# Shaping a nanobody against a receiver domain

The target is a response regulator receiver domain protein from Planctomycetes bacterium Pan216, possibly one domain of a longer chain. The site spans strands, loops and neighbouring helices, mixing hydrophobic and charged side chains.

Target sequence: MSHWILVVDHQPRSRHLLREELERDFHVVAPESGRAARRLLEDMIFDLAIIDMRLPDVNVPEWLDDIGDHTAFFALADEGELVSASHILLDALHYGAERVFEKNVPAHYILDSVRAYFESDCFADRQACRKVPMRFVQKHAACV

Starting nanobody: EVQLVESGGGLVQAGGSLRLSCVASGIDISDHLMAWYRQPPGNERDWVATIHKGNTFYADSVKGRFTVSRDNAKNTLYLQMNSLEPEDTATYYCWDAYKDIWGQGTLVTVSS

Predicted complex (target, then binder):
Amino acid sequence: MSHWILVVDHQPRSRHLLREELERDFHVVAPESGRAARRLLEDMIFDLAIIDMRLPDVNVPEWLDDIGDHTAFFALADEGELVSASHILLDALHYGAERVFEKNVPAHYILDSVRAYFESDCFADRQACRKVPMRFVQKHAACV
Amino acid sequence: EVQLVESGGGLVQAGGSLRLSCVASGIDISDHLMAWYRQPPGNERDWVATIHKGNTFYADSVKGRFTVSRDNAKNTLYLQMNSLEPEDTATYYCWDAYKDIWGQGTLVTVSS
């Protein structure tokens, strides 16, 4: 069964290259906006999200807090901003990113990492728990 | 200009059927993830069904009764609604996930 990947990257060229590379092996959904990506996680199950840490329409750290460990994700960050890519990627690891990348890496490097992740014990452990879309996650469950 | 326009809503008796259409203009929806949502009166907008390429997904409340489909030649998304129940009464919206755009909605009223 082919895995489902959500790609969240507002920049058209990088989004297109990553989608094209991943679509060879996987079901890929690559919305143009963070708001659409957020809605998709509410209503669908994805095996992995690949999330640009900087989106113009979503506070990504706040969104990652909402996600928690519901959906595994890889983080992408640009360099050359006021805050270094290394700093942003360390924050992503704090929020639970499985892996982190600078956005300038070739798409095939990310594809190889996605393949490795889907064969990992970490992914197998997640698949042992039955998943539901985020809209069905109870916030007041009696036992965590 | 990119637009989604829903049509086909109306008043129908319980047990009846309706087919909703969502015509896209200014955008080719052939490979897009598209979805139907509905907003019952006085309630939040709820997910109904999703289509992505040849894959379809349904909310439990409509599974087996509703069918989402797409005609790429007409750039149109459909929702076939069978065995309608009063709880299906809502304004139905189509949504394109890639562009994050909504139609204006079409009202479906199911009477007892």

All structures and binding outcomes here are computed predictions, not laboratory measurements. Numbering runs sequentially along each chain, without an antibody scheme. Target residues are always marked as such, and all others are the binder's. Each variant is built from and compared with the reference, the best design so far.

## CDR3 and the target helix

In the third binding loop, CDR3, Trp95 lies against target Ala36, Arg39 and Leu40. What does the swap Trp95Met do? It is predicted to impair binding severely, leaving no reliable placement for the nanobody. A thin, flexible chain probably cannot cover the helix as the broad indole ring does.

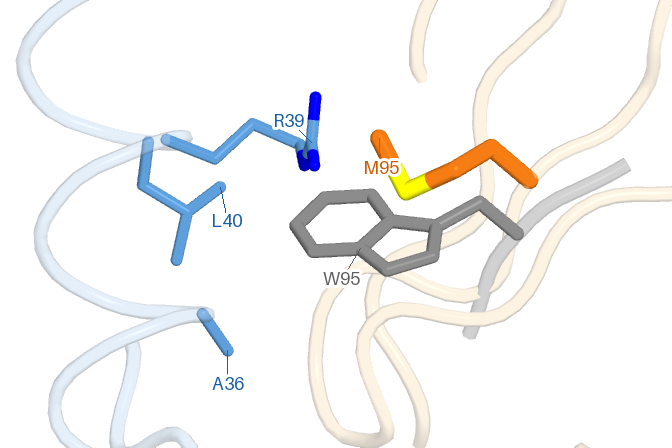
Trp95Met, with the old side chain gray, the new one orange, and target Ala36, Arg39 and Leu40 blue. Dashes in these pictures mark polar contacts in a single prediction; the text follows the consensus of the predictions, so the two can differ.

Asp31 has no steady partner, while Lys99 forms a salt bridge with target Glu32. How do Asp31Glu and Lys99Thr fare together? The predicted loss is large, and the binding geometry becomes uncertain. Removing the charge pair is a plausible cause, though this variant does not isolate it.

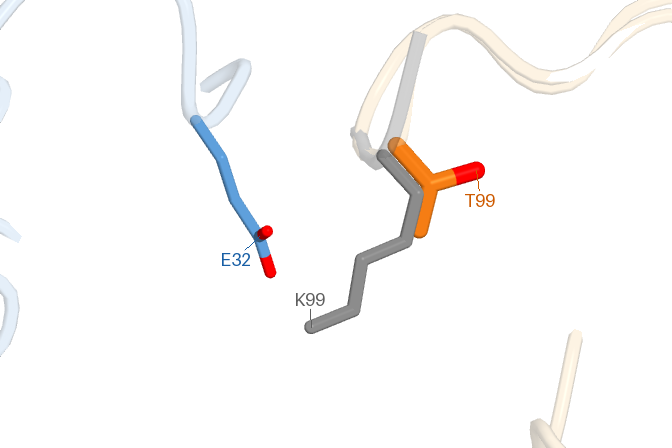
Lys99Thr beside target Glu32.

Ala97 shares target Leu40 with Trp95. What follows from Trp95Phe with Ala97Pro? The pair is predicted to destabilize the complex greatly, and no dependable arrangement emerges. The smaller ring may cover too little helix, or proline may distort the loop.

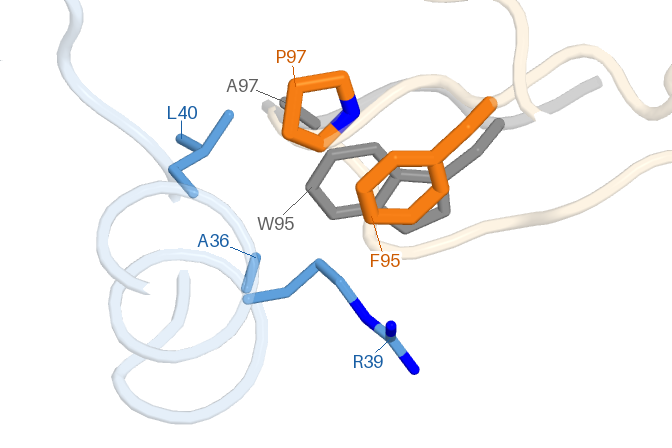
Trp95Phe and Ala97Pro near target Ala36, Arg39 and Leu40.

Asp100 hydrogen-bonds to target Ser33, pairs with target Arg35 and touches target Ala36. What if Asp100Ser joins Ala97Gly, at the contact with target Leu40? A large predicted loss results, with no trustworthy structure. The missing charge or the missing methyl group could each contribute.

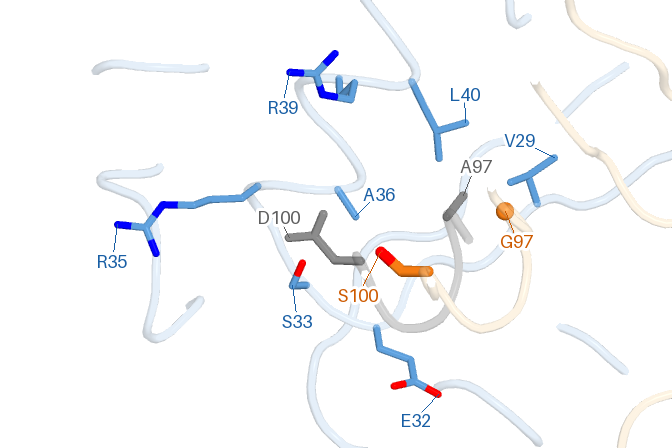
Asp100Ser and Ala97Gly with target Ser33, Arg35, Ala36 and Leu40.

And Asp100Pro alone, facing the same target Ser33, Arg35 and Ala36? It is predicted to impair binding sharply, and the nanobody's position is unresolved. Proline cannot pair with arginine and also restricts the backbone, so either effect may matter.

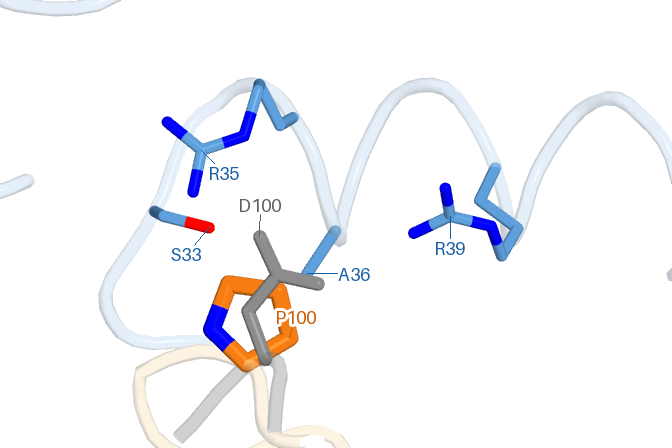
Asp100Pro laid onto the reference's pose, near target Ser33, Arg35 and Ala36.

Thr50 grazes target Met44, Asn55 meets target Trp4, and Asp100 holds its salt bridge. What comes of Thr50Tyr, Asn55Ile and Asp100Tyr? The predicted loss is again large, without a credible docking. Added bulk may crowd the interface, but all three replacements of Asp100 share the removal of its negative charge.

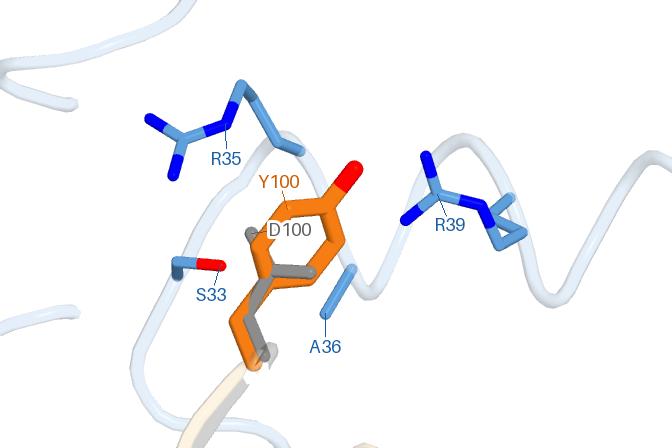
Asp100Tyr laid onto the reference's pose, near target Ser33, Arg35 and Arg39.

## The target strands and adjoining loop

Leu33 nestles among target Val29, Leu40 and Met44, Ala97 also reaches target Leu40, and Asp31 is unengaged. How does the complex respond to Asp31Lys, Leu33Val and Ala97Val? These swaps are predicted to destabilize it severely, leaving no contacts to read reliably. Valine may be too short at 33 or too wide at 97, and the charge reversal cannot be excluded.

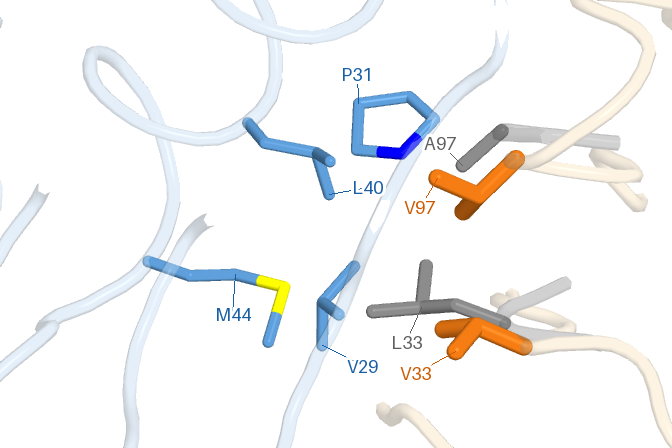
Leu33Val and Ala97Val among target Val29, Pro31, Leu40 and Met44.

Still in the starting design, His52 touches target Trp4, and Tyr98 makes a backbone-to-backbone hydrogen bond with target Glu32. What about His52Tyr with Tyr98Leu? This variant is predicted to improve binding and becomes the reference. Tyr52 contacts target Trp4, Val28 and Val29 and hydrogen-bonds to the backbone of target Val28, while Leu98 keeps the backbone bond. Tyrosine's reach may help, though the credit cannot be divided.

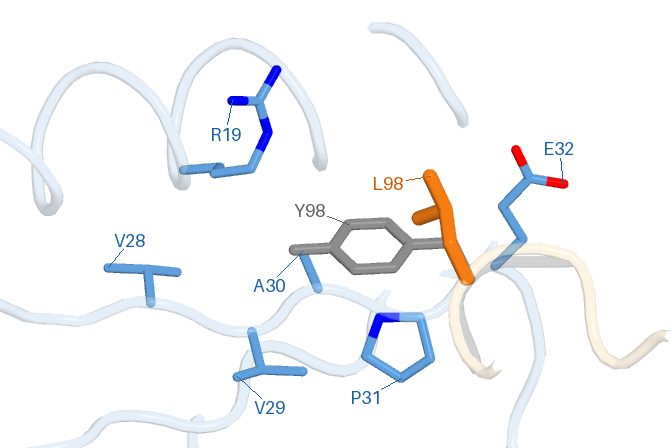
Tyr98Leu near target Ala30, Pro31 and Glu32.

With Tyr52 spanning target Trp4, Val28 and Val29, where does Tyr52Leu lead? It brings a predicted loss. Leucine retains only target Trp4, suggesting that tyrosine's hydrogen bond and wider contact are useful in this setting.

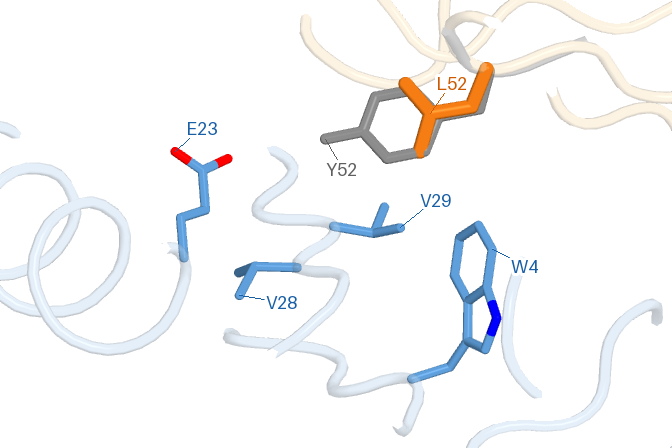
Tyr52Leu with target Trp4, Val28 and Val29.

What happens when Tyr52Lys, at those strands, accompanies Trp95Phe, on the target helix? The predicted loss is large, and no clear binding mode remains. Both variants carrying Phe95 fare badly, consistent with a need for tryptophan, although neither tests it alone.

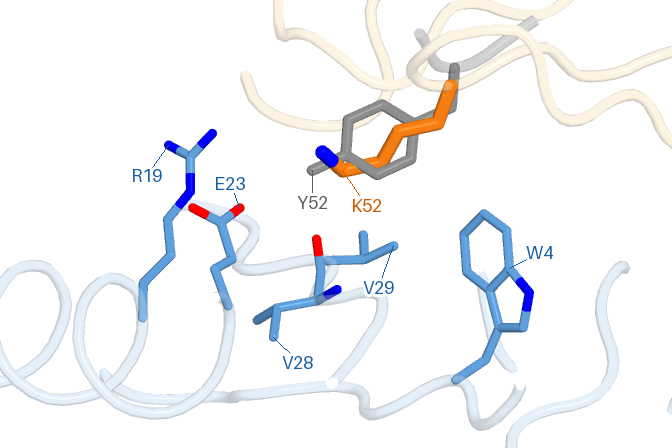
Tyr52Lys near target Trp4, Arg19, Glu23 and Val28.

Asp28 has no lasting contact, Tyr52 lies across the strands, and Leu98 bonds to target Glu32 through its backbone. How do Asp28Thr, Tyr52Val and Leu98Gln compare? Together they are predicted to stabilize the complex, and all three enter the reference. Gln98 keeps the backbone bond, rests against target Glu32 and adds a hydrogen bond to the backbone of target Ala30. Thr28 stays unengaged, Val52 touches only target Trp4, and Asp100 loses its bond to target Ser33. Glutamine's contacts may outweigh those given up, but no swap is isolated.

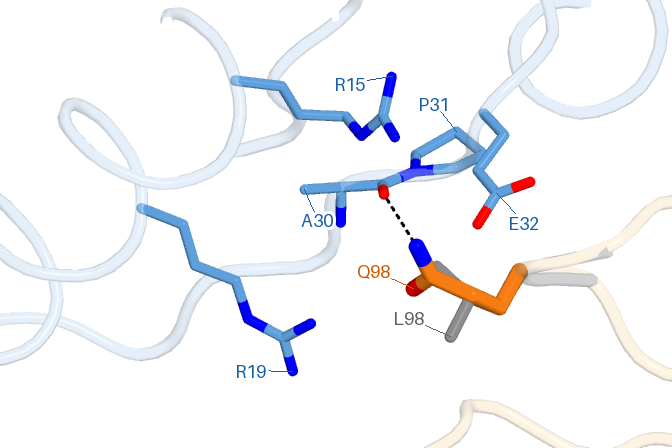
Leu98Gln beside target Ala30, Pro31 and Glu32.

Asn55, in CDR2, sits against target Trp4. What is the effect of Asn55Phe? It gives a predicted gain and is carried forward. Phe55 contacts target Trp4 and His27, and Lys53 gains a hydrogen bond to the backbone of target Val28. A phenyl ring probably complements these two aromatic side chains better than a small amide does.

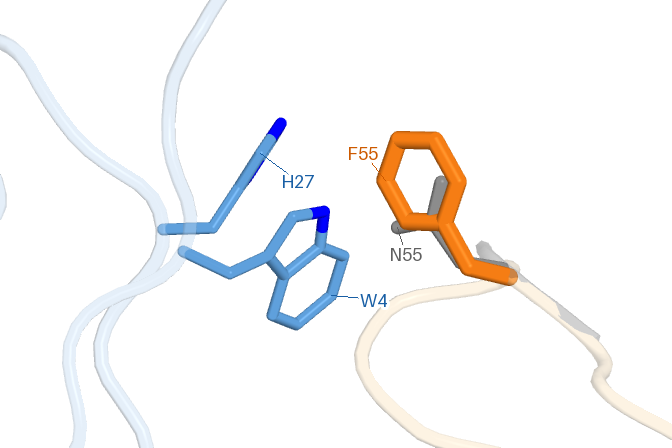
Asn55Phe with target Trp4 and His27.

## The hydrophobic patch and its rim

Leu33 still meets target Val29, Leu40 and Met44. What does Leu33Ile change? The isomer is predicted to impair binding. Ile33 touches target Val29 and Pro31 but leaves the other two, while Lys53 loses its new bond and Gln98 no longer rests against target Glu32. Branching nearer the backbone seems to fit this patch less well.

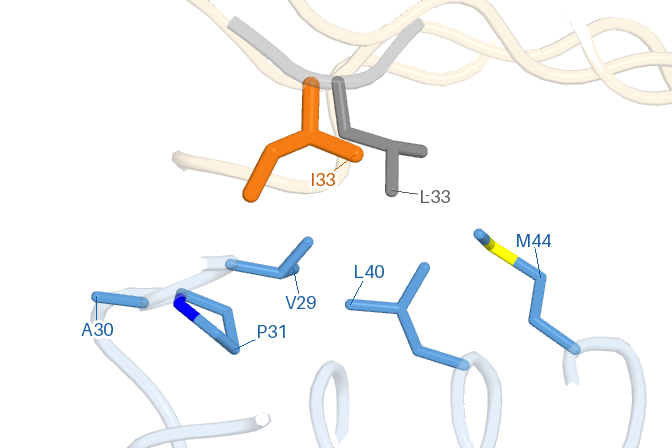
Leu33Ile among target Val29, Pro31, Leu40 and Met44.

Leu33 fills that patch, Phe55 meets the target's aromatic pair, and Lys99 pairs with target Glu32. What do Leu33Met, Phe55His and Lys99Leu yield? The answer is a large predicted loss. Met33 and His55 keep their predecessors' partners, but Leu99 only brushes target Glu32, and Lys53 loses its bond to target Val28. The broken salt bridge is a likely contributor, as with Lys99Thr.

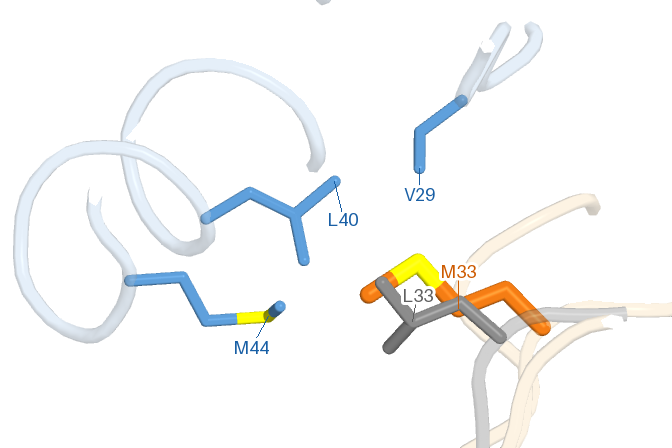
Leu33Met against target Val29, Leu40 and Met44.

Val52 touches target Trp4, and Gln98 engages target Ala30 and Glu32. What if Val52His and Gln98Tyr restore the starting residues? The pair is predicted to destabilize the complex. His52 adds target Val29 and bonds to the backbone of target Val28, which Lys53 releases. Tyr98 keeps the target Glu32 contacts but lacks the bond to target Ala30, again hinting that glutamine is useful here.

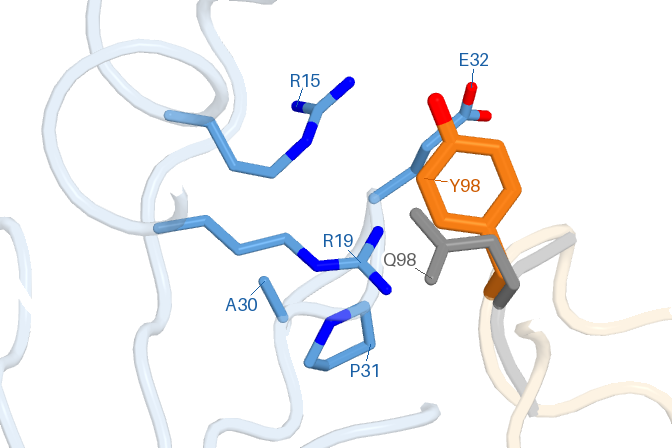
Gln98Tyr near target Ala30, Pro31 and Glu32.

In the reference, Thr50 leans on target Met44. How does Thr50His fare? Predicted binding is about the same, so the reference stands. His50 adds contact with target Asp43, while Lys53 loses its bond to target Val28. These changes may cancel, or both may matter little.

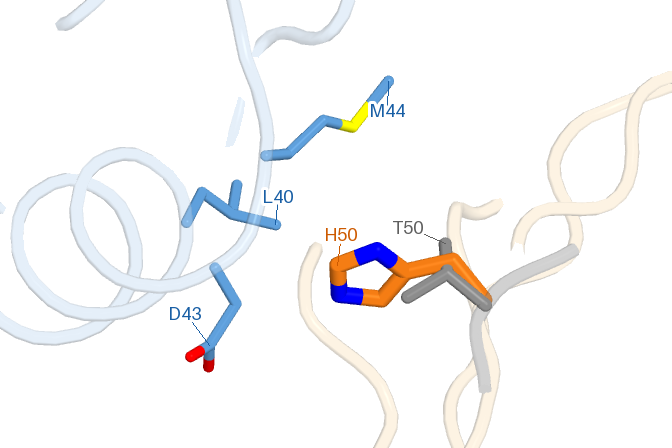
Thr50His beside target Leu40, Asp43 and Met44.

Asp31 now just skims target Arg19. What does Asp31Glu do alone? Predicted binding is essentially unchanged, and the swap is not kept. Glu31 finds no steady partner. This suggests that Lys99Thr drives the loss when the two are paired, although the backgrounds differ.

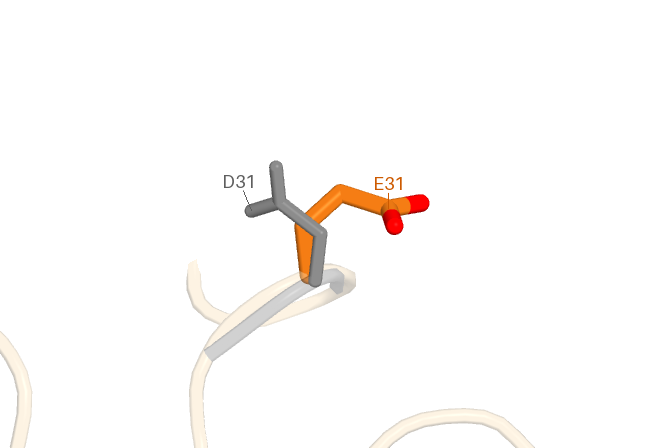
Asp31Glu, with no target residue close enough to be drawn.

## The whole interface

The best design carries Asp28Thr, His52Val, Asn55Phe and Tyr98Gln. It shows a large predicted gain over the start, with a confidently modelled interface.

Final nanobody: EVQLVESGGGLVQAGGSLRLSCVASGITISDHLMAWYRQPPGNERDWVATIVKGFTFYADSVKGRFTVSRDNAKNTLYLQMNSLEPEDTATYYCWDAQKDIWGQGTLVTVSS

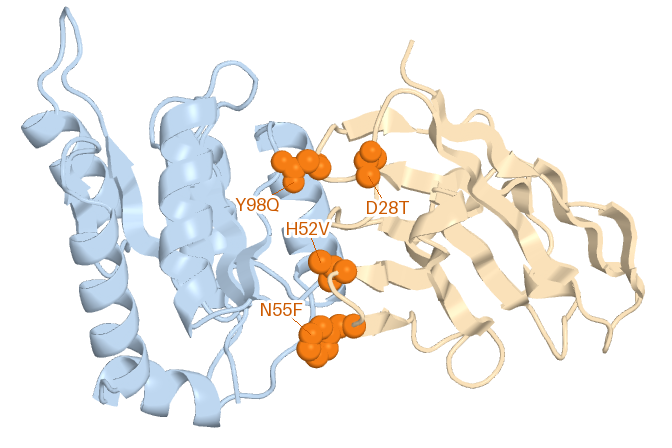
The final complex, with the target pale blue, the binder pale orange and side chains that differ from the start as orange spheres.

The predictions favor a hydrophobic centre of broad Trp95, small Ala97 and Leu33 around target Leu40. Beside it, they favor positive Lys99 facing target Glu32 and negative Asp100 facing target Arg35. They also favor phenylalanine at 55 against target Trp4 and His27 and, less certainly, glutamine at 98 by target Ala30. Position 52 appears to depend on context, while 31 and 50 each tolerate the one swap tried there alone.

Framework Tyr37, Trp47 and Trp102 together cover target Arg39 and Asp43, Phe57 meets target Trp4 and Met44, and Lys53 pairs with target Glu23, but no variant tests these roles. The predictions argue against shrinking Trp95, placing a beta-branched residue at 33, or giving up either CDR3 salt bridge.